The target is a bacterial IPT/TIG domain-containing protein.

Target sequence: MRKLAATIVIMLIASCGGSGLDPYPNDVPTHSPPLITRIDPESASPGDTVTIYGLGYSIIPAYNLVTFGSVSAVADSYDFLDPGSDGEFEILTVVIPDDVEAGINPVMVTVHRITSNDDVSIDIIP

Starting binder: MEEEEERRRRRRMLEIILLKLISQYENAQNSKVADEILSKIIRIISKLERVEEEEEREMAEED

This is the structural model for those sequences.
Amino acid sequence: MRKLAATIVIMLIASCGGSGLDPYPNDVPTHSPPLITRIDPESASPGDTVTIYGLGYSIIPAYNLVTFGSVSAVADSYDFLDPGSDGEFEILTVVIPDDVEAGINPVMVTVHRITSNDDVSIDIIP
Amino acid sequence: MEEEEERRRRRRMLEIILLKLISQYENAQNSKVADEILSKIIRIISKLERVEEEEEREMAEED
Repeated sequence: MRKLAATIVIMLIASCGGSGLDPYPNDVPTHSPPLITRIDPESASPGDTVTIYGLGYSIIPAYNLVTFGSVSAVADSYDFLDPGSDGEFEILTVVIPDDVEAGINPVMVTVHRITSNDDVSIDIIP
Repeated sequence: MEEEEERRRRRRMLEIILLKLISQYENAQNSKVADEILSKIIRIISKLERVEEEEEREMAEED
């Protein structure tokens, strides 16, 4: 049965479940540095929510610091993608801060003090 | 051939994401947080099962 590894993981999860513990445990290191592949939409305004695609993100949204040019915000949500997306396995959503400068701003994600590539940008429309 | 390598890479990435989720599930301090993480774990296990099924269909292409 090639599904044995998946079945074992399900059983382990059921065994390890559910204590009424603190909601924000120690963040665990990611396997790889954060990487941004694209941002959608590619142009937006302060106050809009954007989606950052890539990998290496923390599953705890607030541990993902998103920087637009020189202004930073923590992500609002984390999820993983359907496997149909090539090389884009994880997403973050974040609200563009009010004080981001108009025009093209590089976007970066910082997780566990490691900062992503900076070659993906968003056009900020005032 | 590139398609097989891409599928192996996708499976690796899904396994890495699964390990991150399991680690945070074990450290979850709140049952609401744990339930949210468990939901994602279940979804990713389903995706891994689909990847395994795709590999089985590809057995005829090994030669």

Every structure and binding effect you meet here is a prediction, and none comes from measurement.

## Trial 1: position 43

We begin in the binder's second helix, with R to G at position 43. The starting design has no dependable placement on the target, so we cannot say what R43 touches. The variant is predicted to bind less tightly than the start, which remains the current lead. Its placement is also uncertain, though glycine may destabilize the helix.

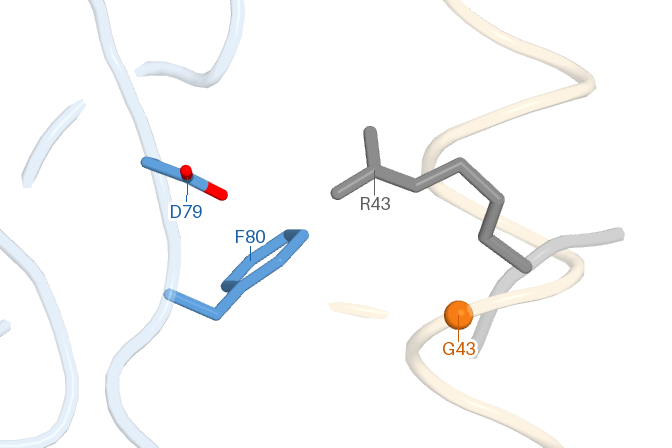
R to G at position 43 near target D79 and F80, with the old side chain gray, the new one orange and target residues blue. Only one of the repeated predictions is pictured each time, with dashes for its possible hydrogen bonds; the text goes by what most predictions agree on, which may be fewer bonds.

## Trial 2: positions 6 and 43

Next come E to R at position 6, in the first helix, and R to Y at position 43, both with unknown contacts. Predicted binding shows a loss relative to the current lead. This variant cannot be placed reliably either, so contacts offer no explanation.

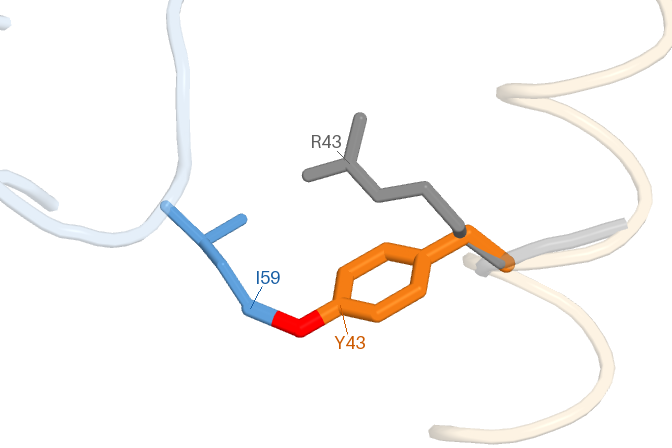
R to Y at position 43 near target I59, with the old binder laid onto the new pose.

## Trial 3: positions 14 and 47

Now we change both helices: L to Y at position 14 and K to M at position 47, again without known contacts. With these mutations, the modelled complex is tighter, and we have a new current lead.

A defined interface appears. Binder Y14 rests against target F89, while binder M47 meets target F80 and D82. An aromatic ring and a flexible nonpolar chain plausibly suit these phenylalanines, but we cannot divide the credit.

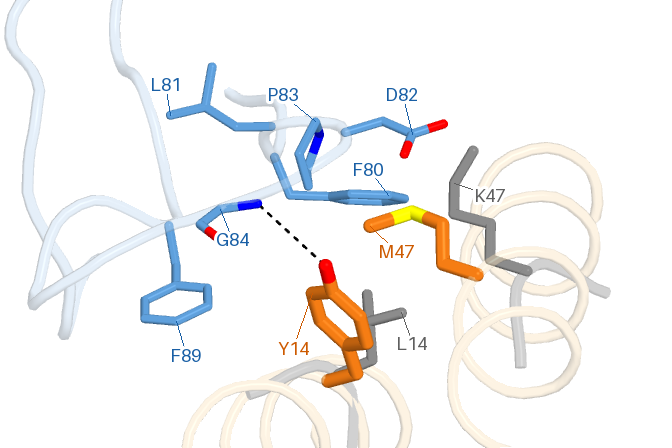
K to M at position 47 and L to Y at position 14, with target F80, D82 and F89.

## Trial 4: position 40

Take K to R at position 40, where the second helix's lysine lies against target D79 and F80. The variant is predicted to bind far less tightly than the current lead. It loses its defined placement despite keeping the charge, so perhaps lysine's slender shape matters here.

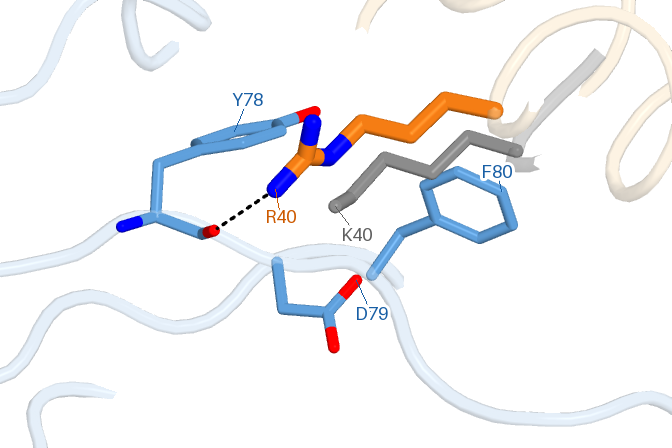
K to R at position 40, with target Y78, D79 and F80.

## Trial 5: positions 22, 24 and 40

This trial combines I to V at position 22, Q to E at position 24 and K to L at position 40. Binder I22 has no regular partner, Q24 touches target I59 and I60, and K40 touches target D79 and F80. We see a predicted loss against the current lead, and the placement becomes uncertain. Given trial 4, replacing K40 is a suspect, though it is not isolated.

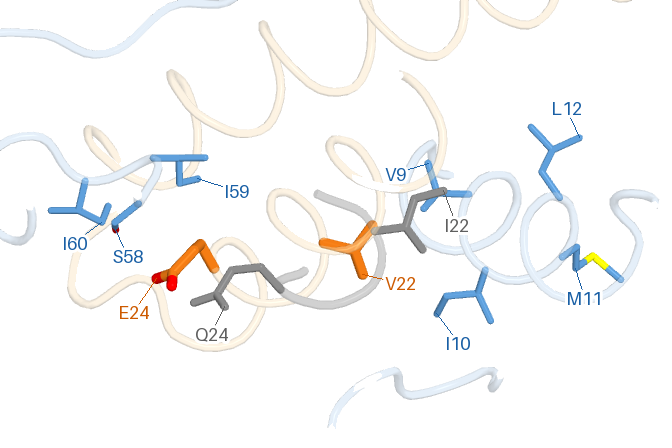
Q to E at position 24 and I to V at position 22, with target residues including V9, I59 and I60.

## Trial 6: positions 20 and 26

In the first helix, we have K to I at position 20 and E to H at position 26. Binder K20 hydrogen-bonds to the backbone of target Y57, leans on target I59 and forms a salt bridge with target E90. Binder E26 only grazes target L12.

The modelled complex is weaker, so the current lead stays. The variant has no clear placement. Isoleucine can supply neither of lysine's polar interactions, which makes it the likelier cause.

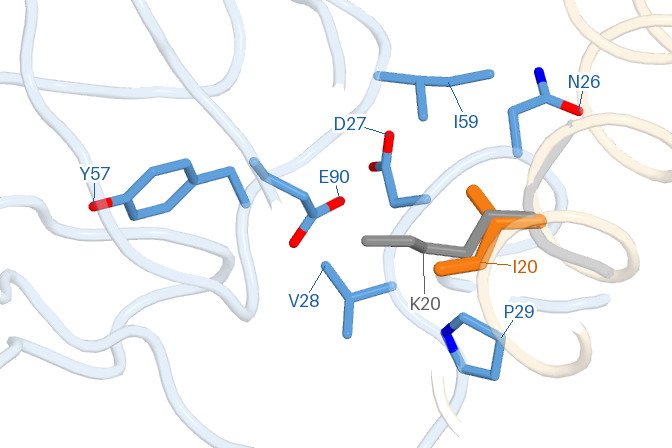
K to I at position 20 near target Y57, I59 and E90, with the variant laid onto the earlier design's pose.

## Trial 7: position 23

Consider S to K at position 23, where the serine brushes target P25 and N26. The variant is predicted to bind about as tightly as the current lead, which we keep. The lysine finds no lasting partner, suggesting that this position contributes little directly.

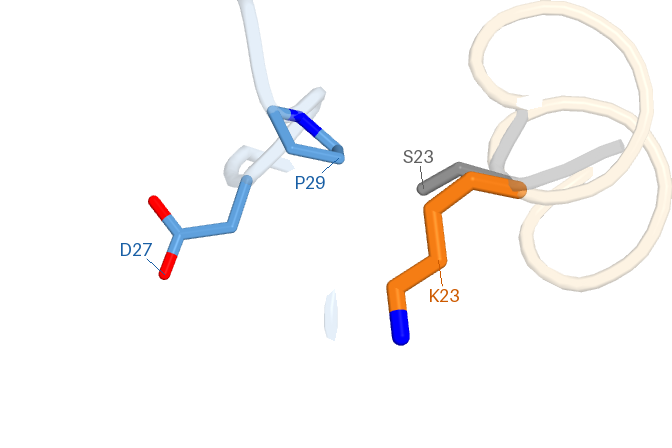
S to K at position 23 near target D27 and P29, with the old binder laid onto the new pose.

## Trial 8: position 21

Here the mutation is L to F at position 21, whose leucine sits against target I59. The computed result is a loss in binding relative to the current lead.

The phenylalanine keeps target I59 and reaches target Y78 and F80, but the binder moves and its K40 loses contact with target D79. The ring may be displacing a useful arrangement, so added contact need not mean a better fit.

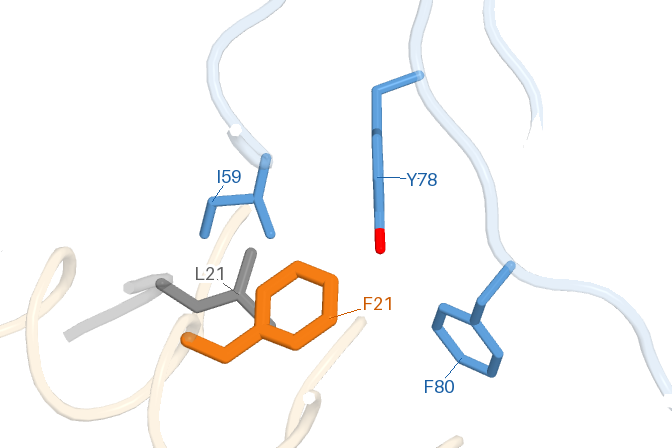
L to F at position 21, with target I59, Y78 and F80.

## Trial 9: positions 23, 40 and 49

We now combine S to F at position 23, K to L at position 40 and E to A at position 49. Binder S23 skims target P25 and N26, K40 meets target D79 and F80, and E49 has no consistent partner. The predicted complex is weaker than the current lead's, with no reliable placement. Leucine at 40 is shared with trial 5, which adds to our suspicion without settling it.

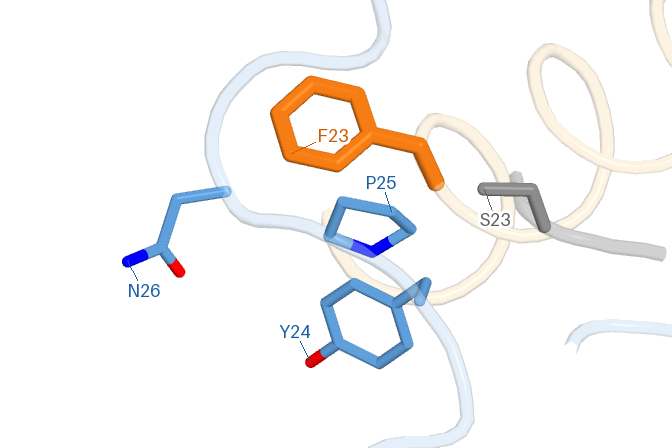
S to F at position 23, with target Y24, P25 and N26.

## Trial 10: positions 23 and 24

This pair is S to Y at position 23 and Q to E at position 24. The serine lightly touches target P25 and N26, and the glutamine lies against target I59 and I60. The variant is predicted to bind more tightly and becomes the current lead.

The binder repositions, with E24 keeping both isoleucines and Y23 finding no stable partner, so the contacts do not explain the gain. Notice that E24 also appeared in trial 5: a mutation can belong to both a losing and a winning combination.

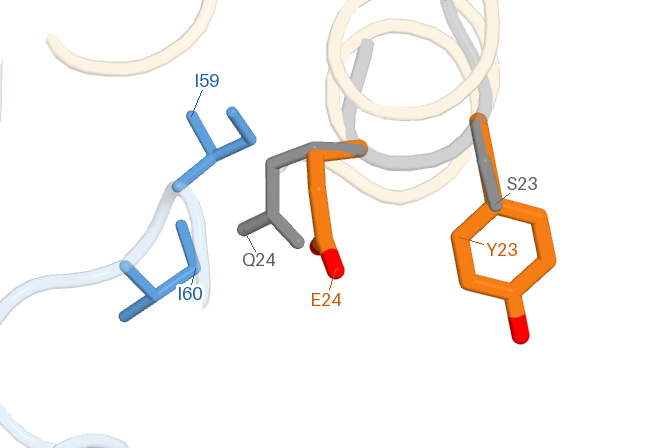
Q to E at position 24 and S to Y at position 23 near target I59 and I60, with the old binder laid onto the new pose.

## Trial 11: position 30

In the binder's loop, we try N to D at position 30, a residue with no persistent target contact. Predicted binding falls below the current lead's. The aspartate also lacks a partner, although the binder shifts and its K20 picks up target T30. Extra negative charge may be unwelcome near an acidic target, but the contacts give no clear reason.

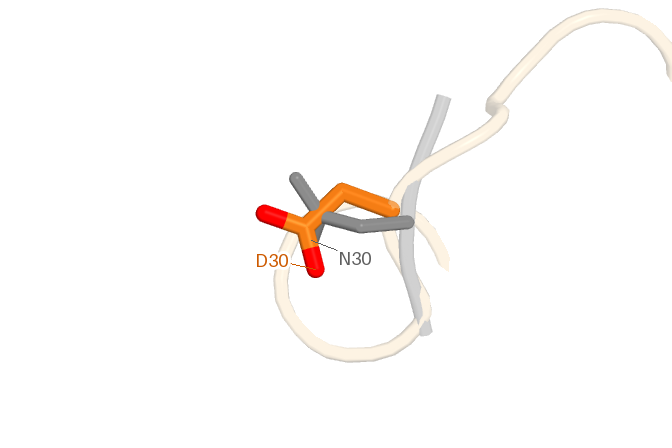
N to D at position 30, with the old binder laid onto the new pose and no target residue close enough to draw.

## Trial 12: positions 22, 28 and 40

Next are I to L at position 22, A to V at position 28 in the loop, and K to N at position 40. Binder I22 and A28 lack regular partners, while K40 now lies along target Y78, D79 and F80. The modelled complex is much weaker than the current lead's, and its arrangement is uncertain. Asparagine lacks lysine's reach and charge, though the other mutations may contribute.

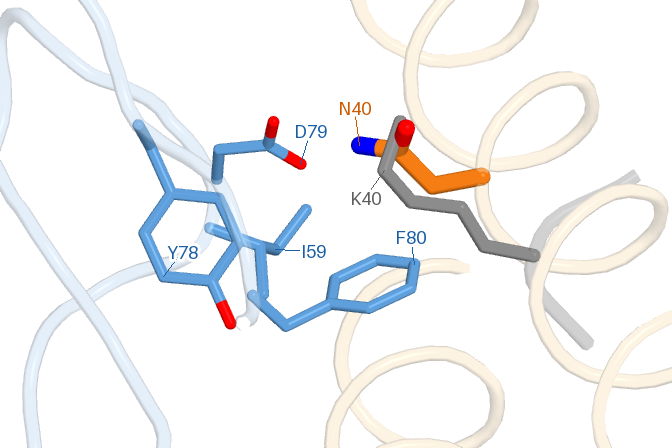
K to N at position 40, with target I59, Y78, D79 and F80.

## Trial 13: positions 17 and 26

Take I to R at position 17 and E to L at position 26. Binder I17 nestles against target F80 and E90, while E26 has no firm contact. The variant is predicted to bind far less tightly than the current lead, and cannot be placed dependably. Arginine might seem a match for target E90, but a long, charged side chain probably fits poorly where isoleucine met the phenylalanine.

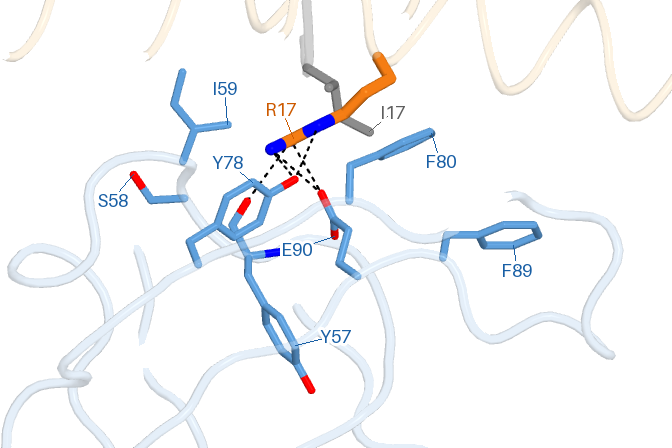
I to R at position 17, with target residues including Y57, F80, F89 and E90.

## Trial 14: position 9

Early in the first helix comes R to Y at position 9, where arginine makes only glancing contact with target F89. The predicted result is a gain, making this the current lead. The binder adjusts its position and Y9 settles against target F89. This mutation stands alone, so it earns the credit, probably through contact between the aromatic rings.

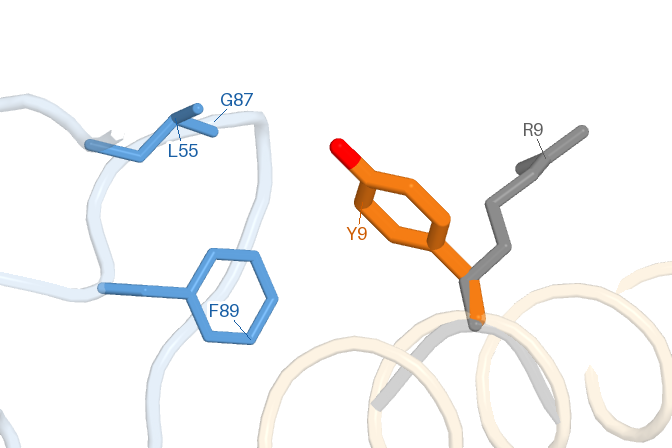
R to Y at position 9 near target L55, G87 and F89, with the old binder laid onto the new pose.

## Trial 15: positions 15, 45 and 62

Now we have E to M at position 15, I to L at position 45 and E to N at position 62. Neither glutamate has a regular partner, and binder I45 just brushes target L4. The modelled complex is tighter, and all three mutations enter the current lead.

Binder M15 reaches C16 in a target helix, while binder L45 and N62 make no lasting contact. The new nonpolar contact is a plausible cause, though removing negative charge could also help.

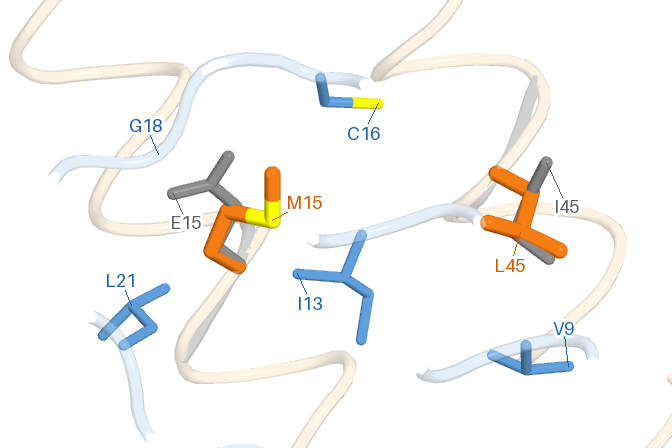
E to M at position 15 and I to L at position 45 near target V9, I13 and C16, with the old binder laid onto the new pose.

## Trial 16: positions 10, 21 and 43

This trial brings R to F at position 10, L to V at position 21 and R to E at position 43. Binder R10 touches target G84 and F89, and L21 touches target I59. Binder R43 forms a salt bridge with target D79 and lies against target F80.

The variant is predicted to bind far less tightly than the current lead, and its placement is unresolved. Glutamate at 43 would likely repel target D79, but all three mutations disturb existing contacts.

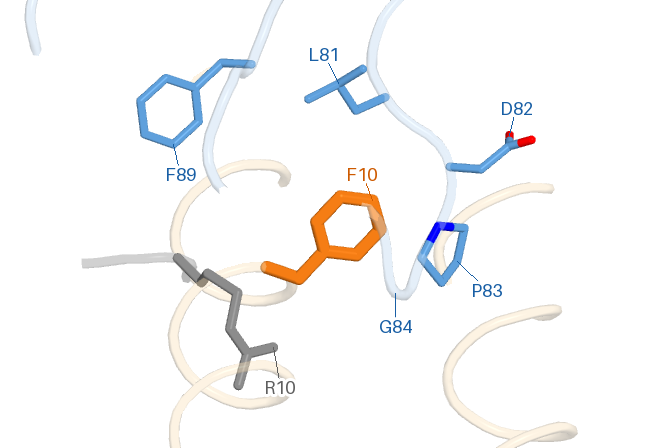
R to F at position 10, with target residues including D82, G84 and F89.

## Trial 17: positions 16 and 43

Here we pair I to V at position 16 with R to L at position 43. Binder I16 has no consistent partner, while R43 engages target D79 and F80. The prediction is a large loss relative to the current lead.

Binder V16 grazes target T30, and L43 keeps target F80 but cannot form the salt bridge. The binder moves, and its K40 trades packing against target Y78 and D79 for a salt bridge to that aspartate. This apparently fails to compensate, though we cannot exclude a cost from the valine.

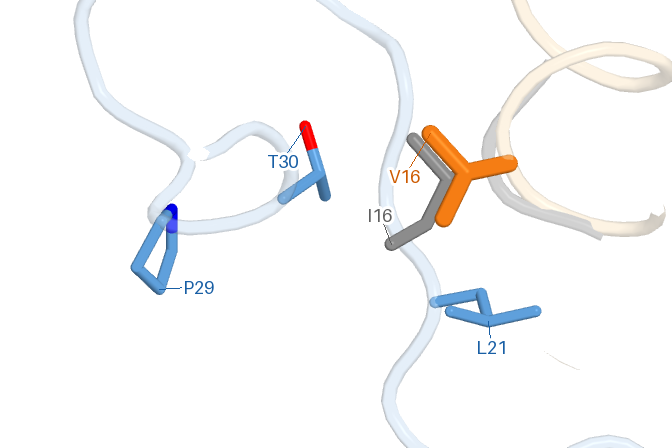
I to V at position 16, with target L21, P29 and T30.

## What this target wants

The best design comes from trial 15. It has a confidently modelled interface and is predicted to bind far better than the start.

Final binder: MEEEEERRYRRRMYMIILLKLIYEYENAQNSKVADEILSKIIRILSMLERVEEEEEREMAEND

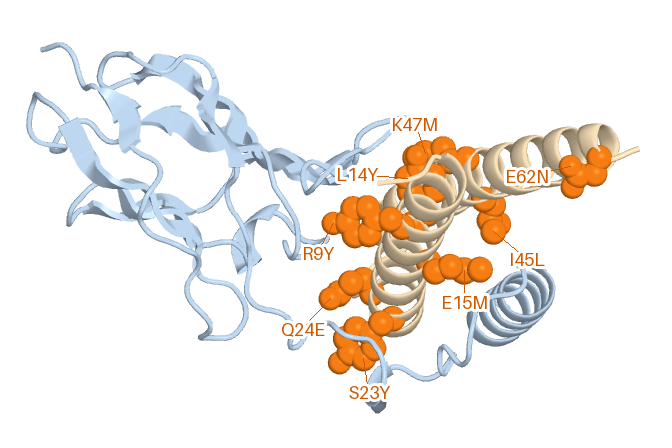
The whole final complex, with the target pale blue, the binder pale orange and side chains that differ from the start as orange spheres.

The predictions favor covering the target's two strand phenylalanines. Around target F89, keep tyrosines at binder positions 9 and 14, alongside R10 and M13; Y14 also hydrogen-bonds to the backbone of target G84. Around target F80, keep the nonpolar binder residues I17, I44 and M47. At the edges, binder L21 and E24 meet target I59, and binder M15 meets target C16, though position 15 was never changed alone.

They also favor positive side chains by the target's acidic residues. Binder K20 pairs with target E90, R43 with target D79, and R50, which no trial changes, with target D82. Position 40 appears to want lysine specifically, lying along target Y78, D79 and F80.

The predictions argue against even arginine at binder position 40, and against phenylalanine at 21 or aspartate at 30. With less certainty, since the evidence comes mostly from combined mutations, they also argue against putting a charge at 17 or giving up K20 or R43.